# Side-chain replacements in a minibinder against a bacterial transcriptional regulator

The target is a bacterial transcriptional regulator. Its site combines a helical surface with neighbouring strands and loops, and presents aromatic, small and charged side chains to a helical minibinder of 74 residues.

Target sequence: MLGRTYDAQNCSIARALEVVGERWSLLIMRDAIFMGVTRFSDFQRRLGLAANILATRLDGFVAAGLMERRKYSEHPDHYEYLLTEKGRAIQPVLVALTMWGDRWAAPDGPPVVYEHAGCGGEIEQAITCSACAESLHPDHVVSRGEPQILPRPTASRRERPSARR

Starting binder sequence: NSSEEQDKKDKKIVSRVKKLFQLYKIMYLKGEISKDEFNEMMNEAYEYADDNVKNAFFIEDAEEAFVDVMREVQ

A model of the two together, with the target as the first chain:
Amino acid sequence: MLGRTYDAQNCSIARALEVVGERWSLLIMRDAIFMGVTRFSDFQRRLGLAANILATRLDGFVAAGLMERRKYSEHPDHYEYLLTEKGRAIQPVLVALTMWGDRWAAPDGPPVVYEHAGCGGEIEQAITCSACAESLHPDHVVSRGEPQILPRPTASRRERPSARR
Amino acid sequence: NSSEEQDKKDKKIVSRVKKLFQLYKIMYLKGEISKDEFNEMMNEAYEYADDNVKNAFFIEDAEEAFVDVMREVQ
Repeated sequence: MLGRTYDAQNCSIARALEVVGERWSLLIMRDAIFMGVTRFSDFQRRLGLAANILATRLDGFVAAGLMERRKYSEHPDHYEYLLTEKGRAIQPVLVALTMWGDRWAAPDGPPVVYEHAGCGGEIEQAITCSACAESLHPDHVVSRGEPQILPRPTASRRERPSARR
Repeated sequence: NSSEEQDKKDKKIVSRVKKLFQLYKIMYLKGEISKDEFNEMMNEAYEYADDNVKNAFFIEDAEEAFVDVMREVQ
């Protein structure tokens, strides 16, 4: 099986997508972050995805340091998947994504409302400048440097395992 | 006791399914079935346990065996 990477892309968005860009990945993170889901069967029942896909996604999250497997029962051993600090740091990305989805992809209105736990207020996100503390309009964010399209490394090319038989 | 009888049924289903997971792993690693066939057969065996095992504790045992095999073939 060929992995999906963005080896020709030199940017942090590409690196993030290699971790959370597969189908189901951000929905699994949503349920872990907002619903407190930790167990394989609970993820599967909530999302309805095939067991092999869920196993692959959870293993990838553990390998990338977004989750840790923790034994919660012995004889036989049973495990749960707990968010790390790195994994929880995806929460603001999910909020931004749902706000975009609510505006552009929710013809019947927002299906889930995100609120401030303290006062029940609506959530807004702002980009602020680290130097002047100003809240910025998106048009005032500019990039310095460009993602490079790098030649694909020939040394990383491999024969596919299925070609051997 | 009907609860004990159900637990015996549940354990038997899980034991069989765990043996199927190991068999499918061996078949895949030997090249006897494709990756797609392996995934389909693994999912079908897991779904059989999920559908027929009543006690969630025993379903969790099957899921751990499933996860272990999936990690071993990665």

All structures and effects on binding described here come from computation, not experiment.

The helical part of the target site includes F40, S41, Q44, A51, N52, A55 and D59. The strands supply R69, Y72, H78 and Y79, and the loops add R39 and P76. The binder meets this surface with its second and third helices. Each variant carries one replacement and is compared with the reference, the best design up to that point, which at first is the starting binder.

## The contact face of helix 3

The first variant has E to D at position 60, where the binder's glutamate forms a salt bridge with target R39, hydrogen bonds to target Y72 and H78, and rests against H78. The replacement is predicted to disfavor binding. The variant cannot be placed on the target with confidence. Aspartate keeps the charge but is one methylene shorter, which suggests that reach matters here.

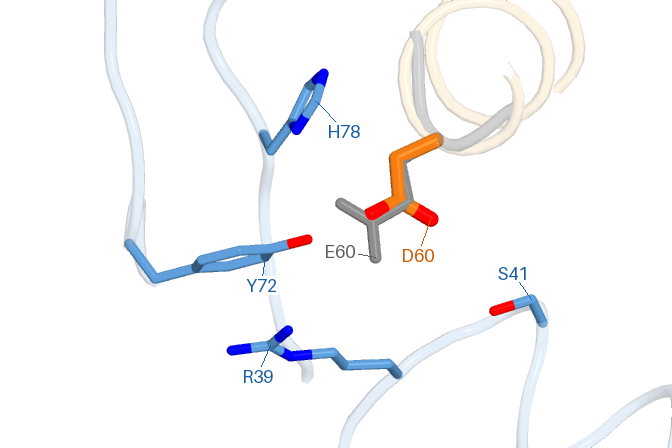
E to D at binder position 60, laid onto the reference pose near target R39, S41, Y72 and H78, with the old side chain gray, the new one orange and target residues blue. Here and below, any dashes link polar atoms that lie close in one sampled model; the discussion ignores those that don't recur across predictions.

Binder E64 pairs with target R69, lies against H78 and Y79, and hydrogen bonds to the Y79 backbone. Against the target, E to L at position 64 makes for a worse predicted binder. No reliable pose emerges. Leucine offers similar bulk without a polar tip, so nonpolar packing alone is probably insufficient beside this strand.

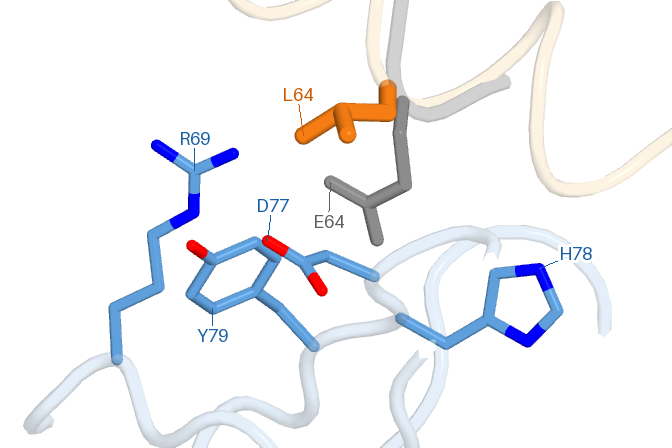
E to L at binder position 64, with target R69, D77, H78 and Y79.

V to Y at position 67 replaces a small branched side chain that sits against target F40. Predicted affinity for this variant goes down sharply, and its binding geometry is uncertain. A likely reason is that a phenol ring needs more room than valine occupies between the helix and the target.

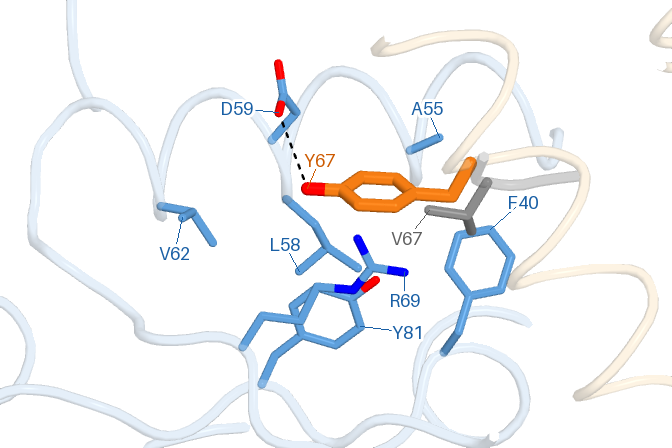
V to Y at binder position 67, with target residues including F40, D59, R69 and Y81.

F to M at position 66 exchanges a ring that touches target A51, N52 and A55 for a flexible chain. The replacement is about neutral with respect to computed affinity, and the reference keeps F66. Methionine retains the A51 and N52 contacts but not A55. Nearby, binder N43 shifts from target N52 to the A51 backbone, while binder N39 gains a hydrogen bond to N52. Methionine seems to supply enough hydrophobic surface to stand in for the ring.

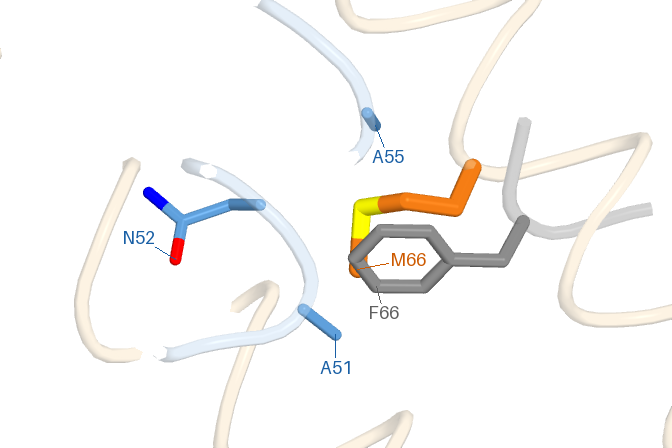
F to M at binder position 66, with target A51, N52 and A55.

## Helix 2 and the edge of the site

In helix 2, Y to N at position 46 removes a ring that leans on target A51. Under this replacement, modelled affinity goes down. The new contacts cannot be assigned reliably, but the short, polar asparagine is probably a poor cover for the alanine methyl group.

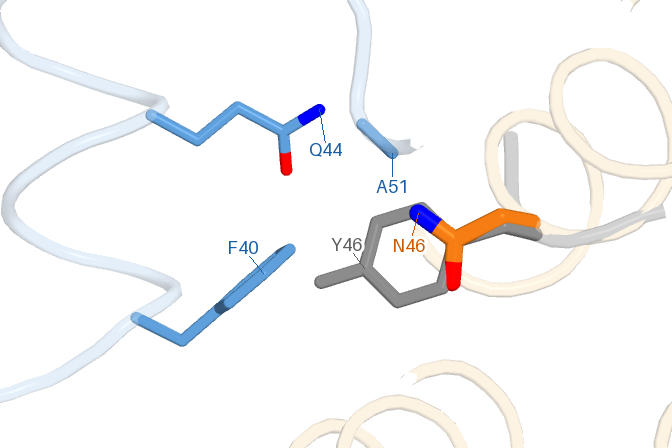
Y to N at binder position 46, with target F40, Q44 and A51.

One turn along, D to M at position 50 replaces an acidic residue that only grazes target R45. The change favors predicted binding, and this variant becomes the reference. M50 has no persistent contact with the target, although binder Y46 gains a hydrogen bond to target Q44 and binder D68 gains a salt bridge with target R69. The benefit may be indirect, since methionine suits a helix better than aspartate does.

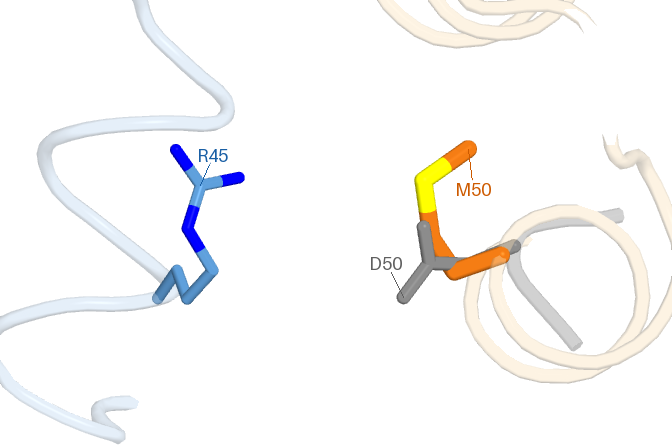
D to M at binder position 50, with target R45.

## The polar patch around target R39 and H78

With M50 in place, E to K at position 60 reverses the charge of the residue that engages target R39, Y72 and H78. This makes for a much worse binder in the prediction, with no dependable pose. Lysine would put a positive charge near R39, plausibly turning an attraction into a repulsion.

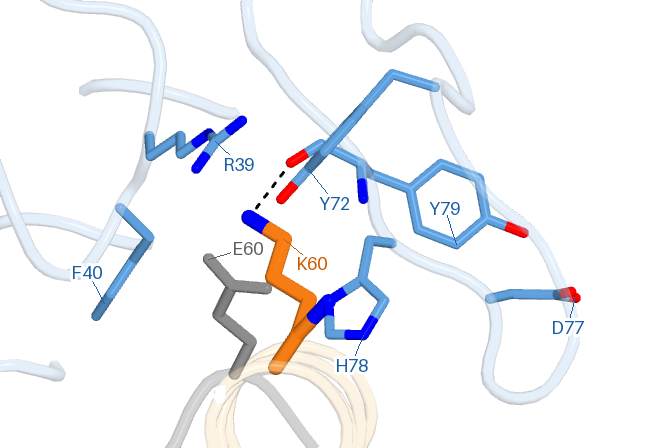
E to K at binder position 60, with target residues including R39, Y72 and H78.

E to H at position 60 puts a largely neutral ring into the same polar network. Predicted affinity for the variant goes down. Histidine still touches target H78, but the salt bridge and both hydrogen bonds are gone, as is the pairing of binder D68 with target R69. Together, the replacements at this position suggest that it needs both the charge and the length of glutamate.

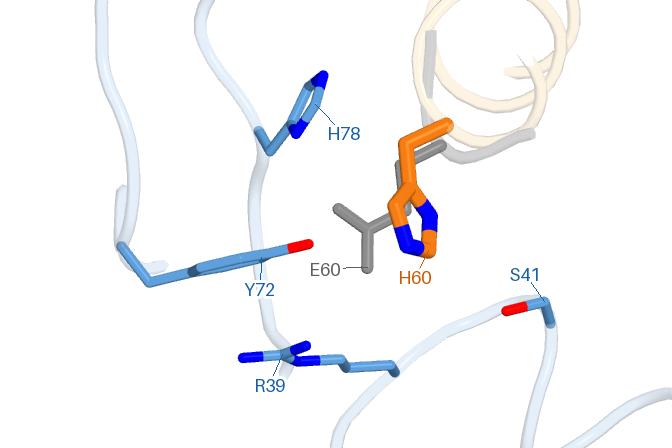
E to H at binder position 60, with target R39, S41, Y72 and H78.

## Aromatic contacts with target F40 and A51

In the current reference, binder Y46 lies against target F40 and A51 and hydrogen bonds to Q44. Y to W at position 46 is roughly neutral for modelled affinity and is not carried forward. Tryptophan spreads over target F40, S41, Q44 and A51 without that hydrogen bond, and binder E63 gains hydrogen bonds to the backbone of target F40 and S41. These gains may offset the lost bond, leaving either ring acceptable.

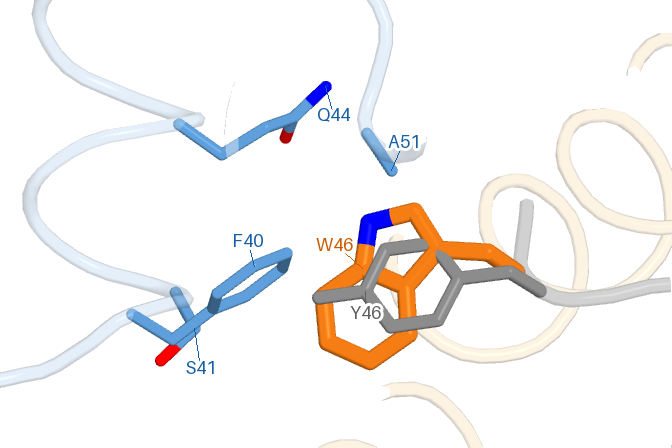
Y to W at binder position 46, with target F40, S41, Q44 and A51.

F to V at position 66 shortens a side chain that now contacts target F40, A51 and N52. Under this replacement, computed affinity falls steeply, and the complex is poorly defined. Valine is hydrophobic, like the tolerated methionine, but is probably too short to span this patch.

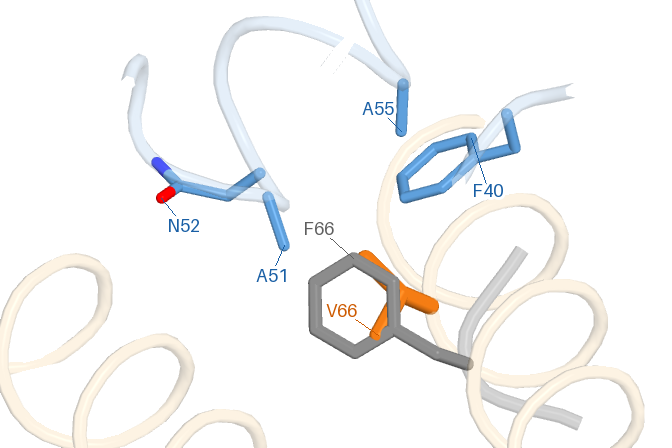
F to V at binder position 66, with target F40, A51, N52 and A55.

## Helix 3 along the target's strands and helices

E to Q at position 64 removes the charge from the residue that pairs with target R69 and contacts H78 and Y79. The replacement is predicted to favor binding, and Q64 joins M50 in the reference. Glutamine keeps the packing and the hydrogen bond to the Y79 backbone. Target R69 loses its salt bridges with binder positions 64 and 68, and binder D61 loses a hydrogen bond to target H78. Set beside the leucine result, this suggests that the backbone hydrogen bond matters more than the charge. The contacts do not explain the gain itself, though a neutral amide may be less costly to bury.

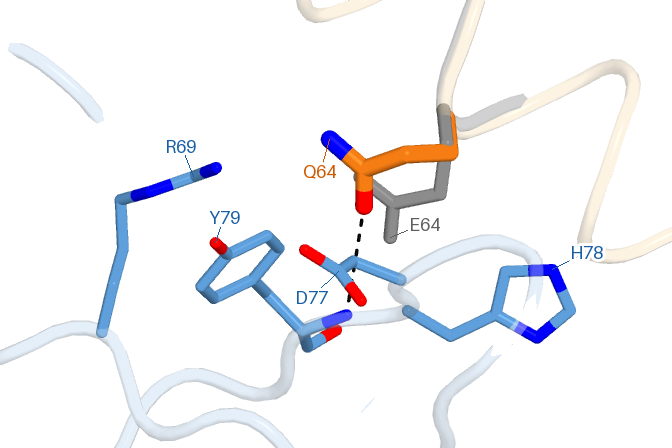
E to Q at binder position 64, with target R69, D77, H78 and Y79.

V to R at position 67 puts a long, charged side chain where valine meets target F40. The result is a far worse predicted binder, for which no trustworthy pose is available. Although target D59 is a possible partner, arginine probably crowds the site and may also be repelled by target R69.

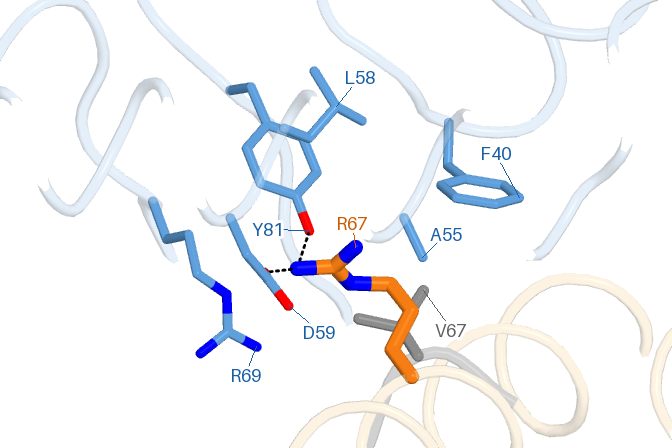
V to R at binder position 67, with target residues including F40, D59 and R69.

D to S at position 61 alters a residue that only brushes target P76 and H78 in this reference. Predicted affinity for the variant goes down. Serine makes the same marginal contacts, so these do not account for the loss.

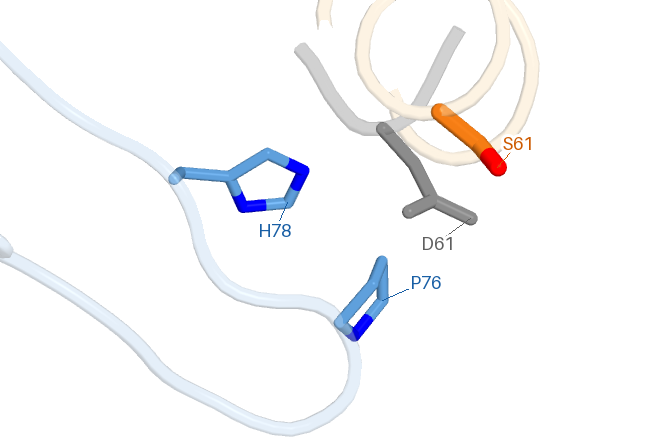
D to S at binder position 61, with target P76 and H78.

Near the end of helix 3, binder R71 forms a salt bridge with target D59 but also lies against the like-charged target R69. R to H at position 71 leaves expected affinity about the same, and R71 stays. Histidine touches D59 and hydrogen bonds to it, with no contact to R69. Relief from repulsion may balance the loss of the salt bridge.

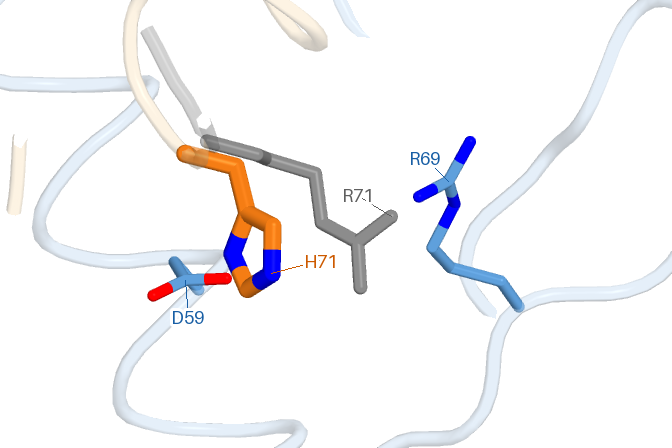
R to H at binder position 71, with target D59 and R69.

D to A at position 61 leaves a methyl group where aspartate skims target P76 and H78. Under this replacement, computed affinity goes down. The light contacts persist, but binder Q64 loses its hydrogen bond to the target Y79 backbone. Aspartate may therefore help to seat this stretch of helix against the strand.

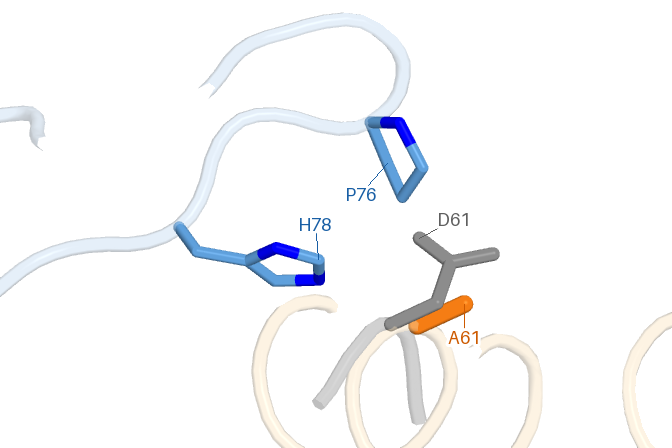
D to A at binder position 61, with target P76 and H78.

V to W at position 67 brings the largest aromatic side chain to valine's contact with target F40. This strongly disfavors predicted binding, and the binder's placement is unresolved. Tyrosine, arginine and tryptophan differ in chemistry but are all much larger than valine, so lack of space is the simplest shared explanation.

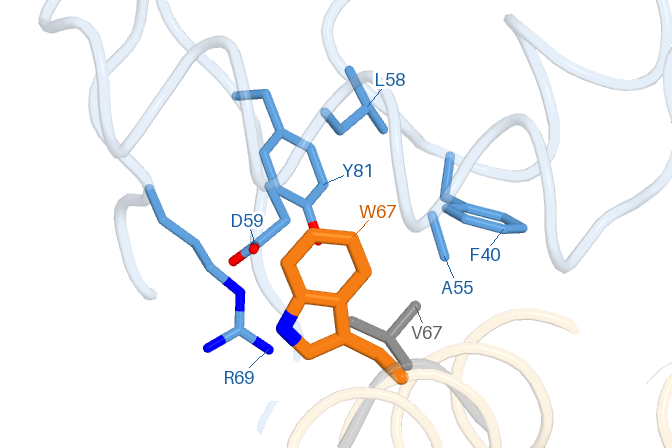
V to W at binder position 67, with target residues including F40, A55, L58 and Y81.

D to G at position 61 removes the side chain that lightly touches target P76 and H78. Against the target, this makes for a worse modelled binder. Only a faint contact with H78 remains. Glycine can loosen a helix, but helix-friendly alanine also loses ground, so the common cause is more likely the missing carboxylate.

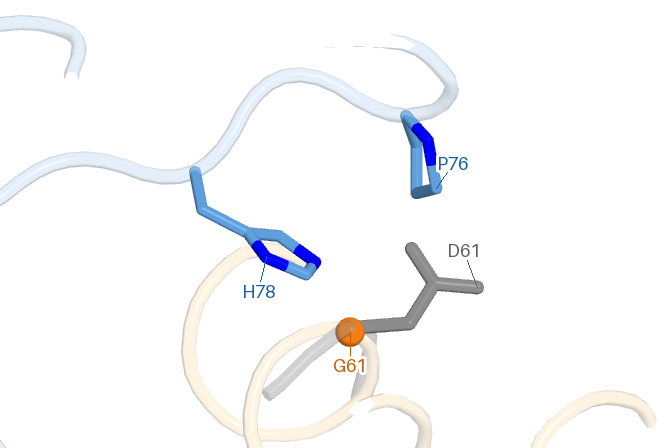
D to G at binder position 61, with target P76 and H78.

F to W at position 66 enlarges the ring that rests on target F40, A51 and N52. Predicted affinity for this variant drops by a large margin, and no reliable complex is obtained. With methionine tolerated and valine strongly disfavored, the position appears to accept a limited range of sizes that tryptophan exceeds.

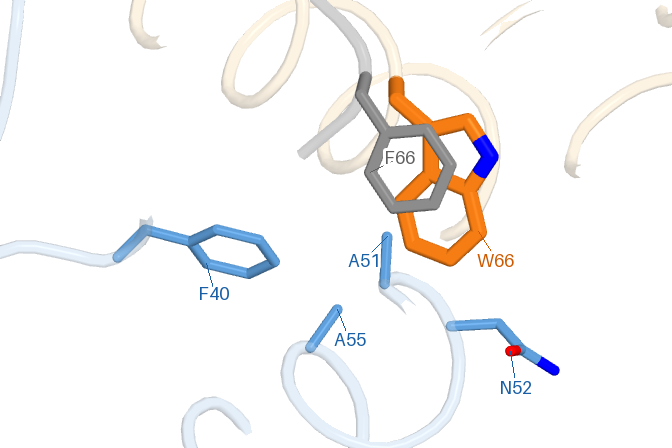
F to W at binder position 66, with target F40, A51, N52 and A55.

E to S at position 63 shortens a residue that lies against target F40 and S41 and hydrogen bonds to S41. The replacement greatly enhances predicted affinity and is carried forward. Serine keeps only the F40 contact. Binder E60 now hydrogen bonds to target S41 instead of Y72 and lies against target R39, while binder Y46 gains packing with target Q44. A small, neutral residue may let these neighbours settle more closely and avoid holding a charge against the F40 ring.

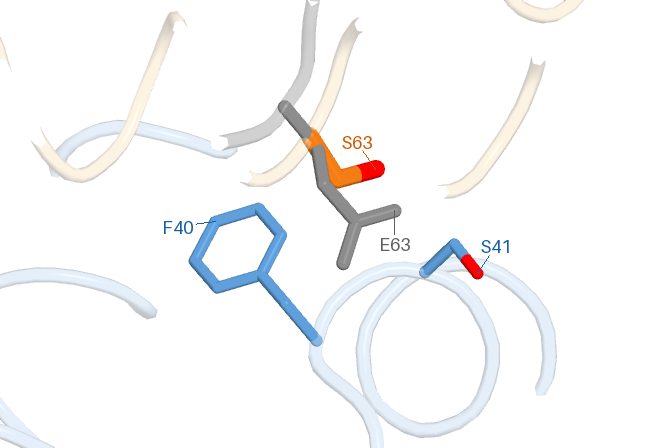
E to S at binder position 63, with target F40 and S41.

## The interface as a whole

The best design combines D to M at position 50, E to Q at position 64 and E to S at position 63. Its predicted binding is far better than that of the starting binder, and its interface is modelled with confidence.

Final binder sequence: NSSEEQDKKDKKIVSRVKKLFQLYKIMYLKGEISKDEFNEMMNEAYEYAMDNVKNAFFIEDASQAFVDVMREVQ

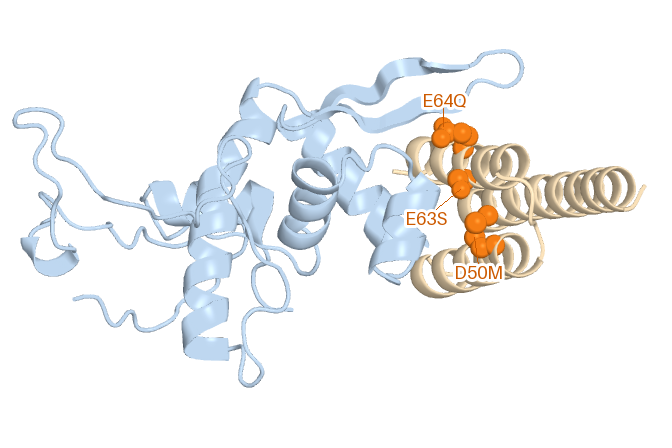
The final complex, with the target pale blue, the binder pale orange and the replaced binder side chains M50, S63 and Q64 as orange spheres.

The predictions favor a binder that covers target F40, A51 and N52 with closely fitted side chains. On the binder, that means compact valine at position 67, phenylalanine or methionine at 66, tyrosine or tryptophan at 46, and small, neutral serine at 63. Binder N39, N43 and M70 also contact target N52, and binder F57 rests on target P76 and H78, but these positions are not varied.

Around this core, the predictions favor glutamate at binder position 60 near target R39, and glutamine at 64 to hydrogen bond to the target Y79 backbone. They prefer aspartate at 61, which hydrogen bonds to target H78 in the final complex, and accept arginine or histidine at 71 opposite target D59. Methionine is preferred to aspartate at 50 despite having no lasting contact of its own.

The binder changes to avoid, on the same computed evidence, are bulky residues at 67, a much smaller or larger side chain at 66, and a short polar residue at 46. The predictions also disfavor shortening, neutralizing or reversing the acid at 60, removing the acid at 61, and placing a purely nonpolar side chain at 64.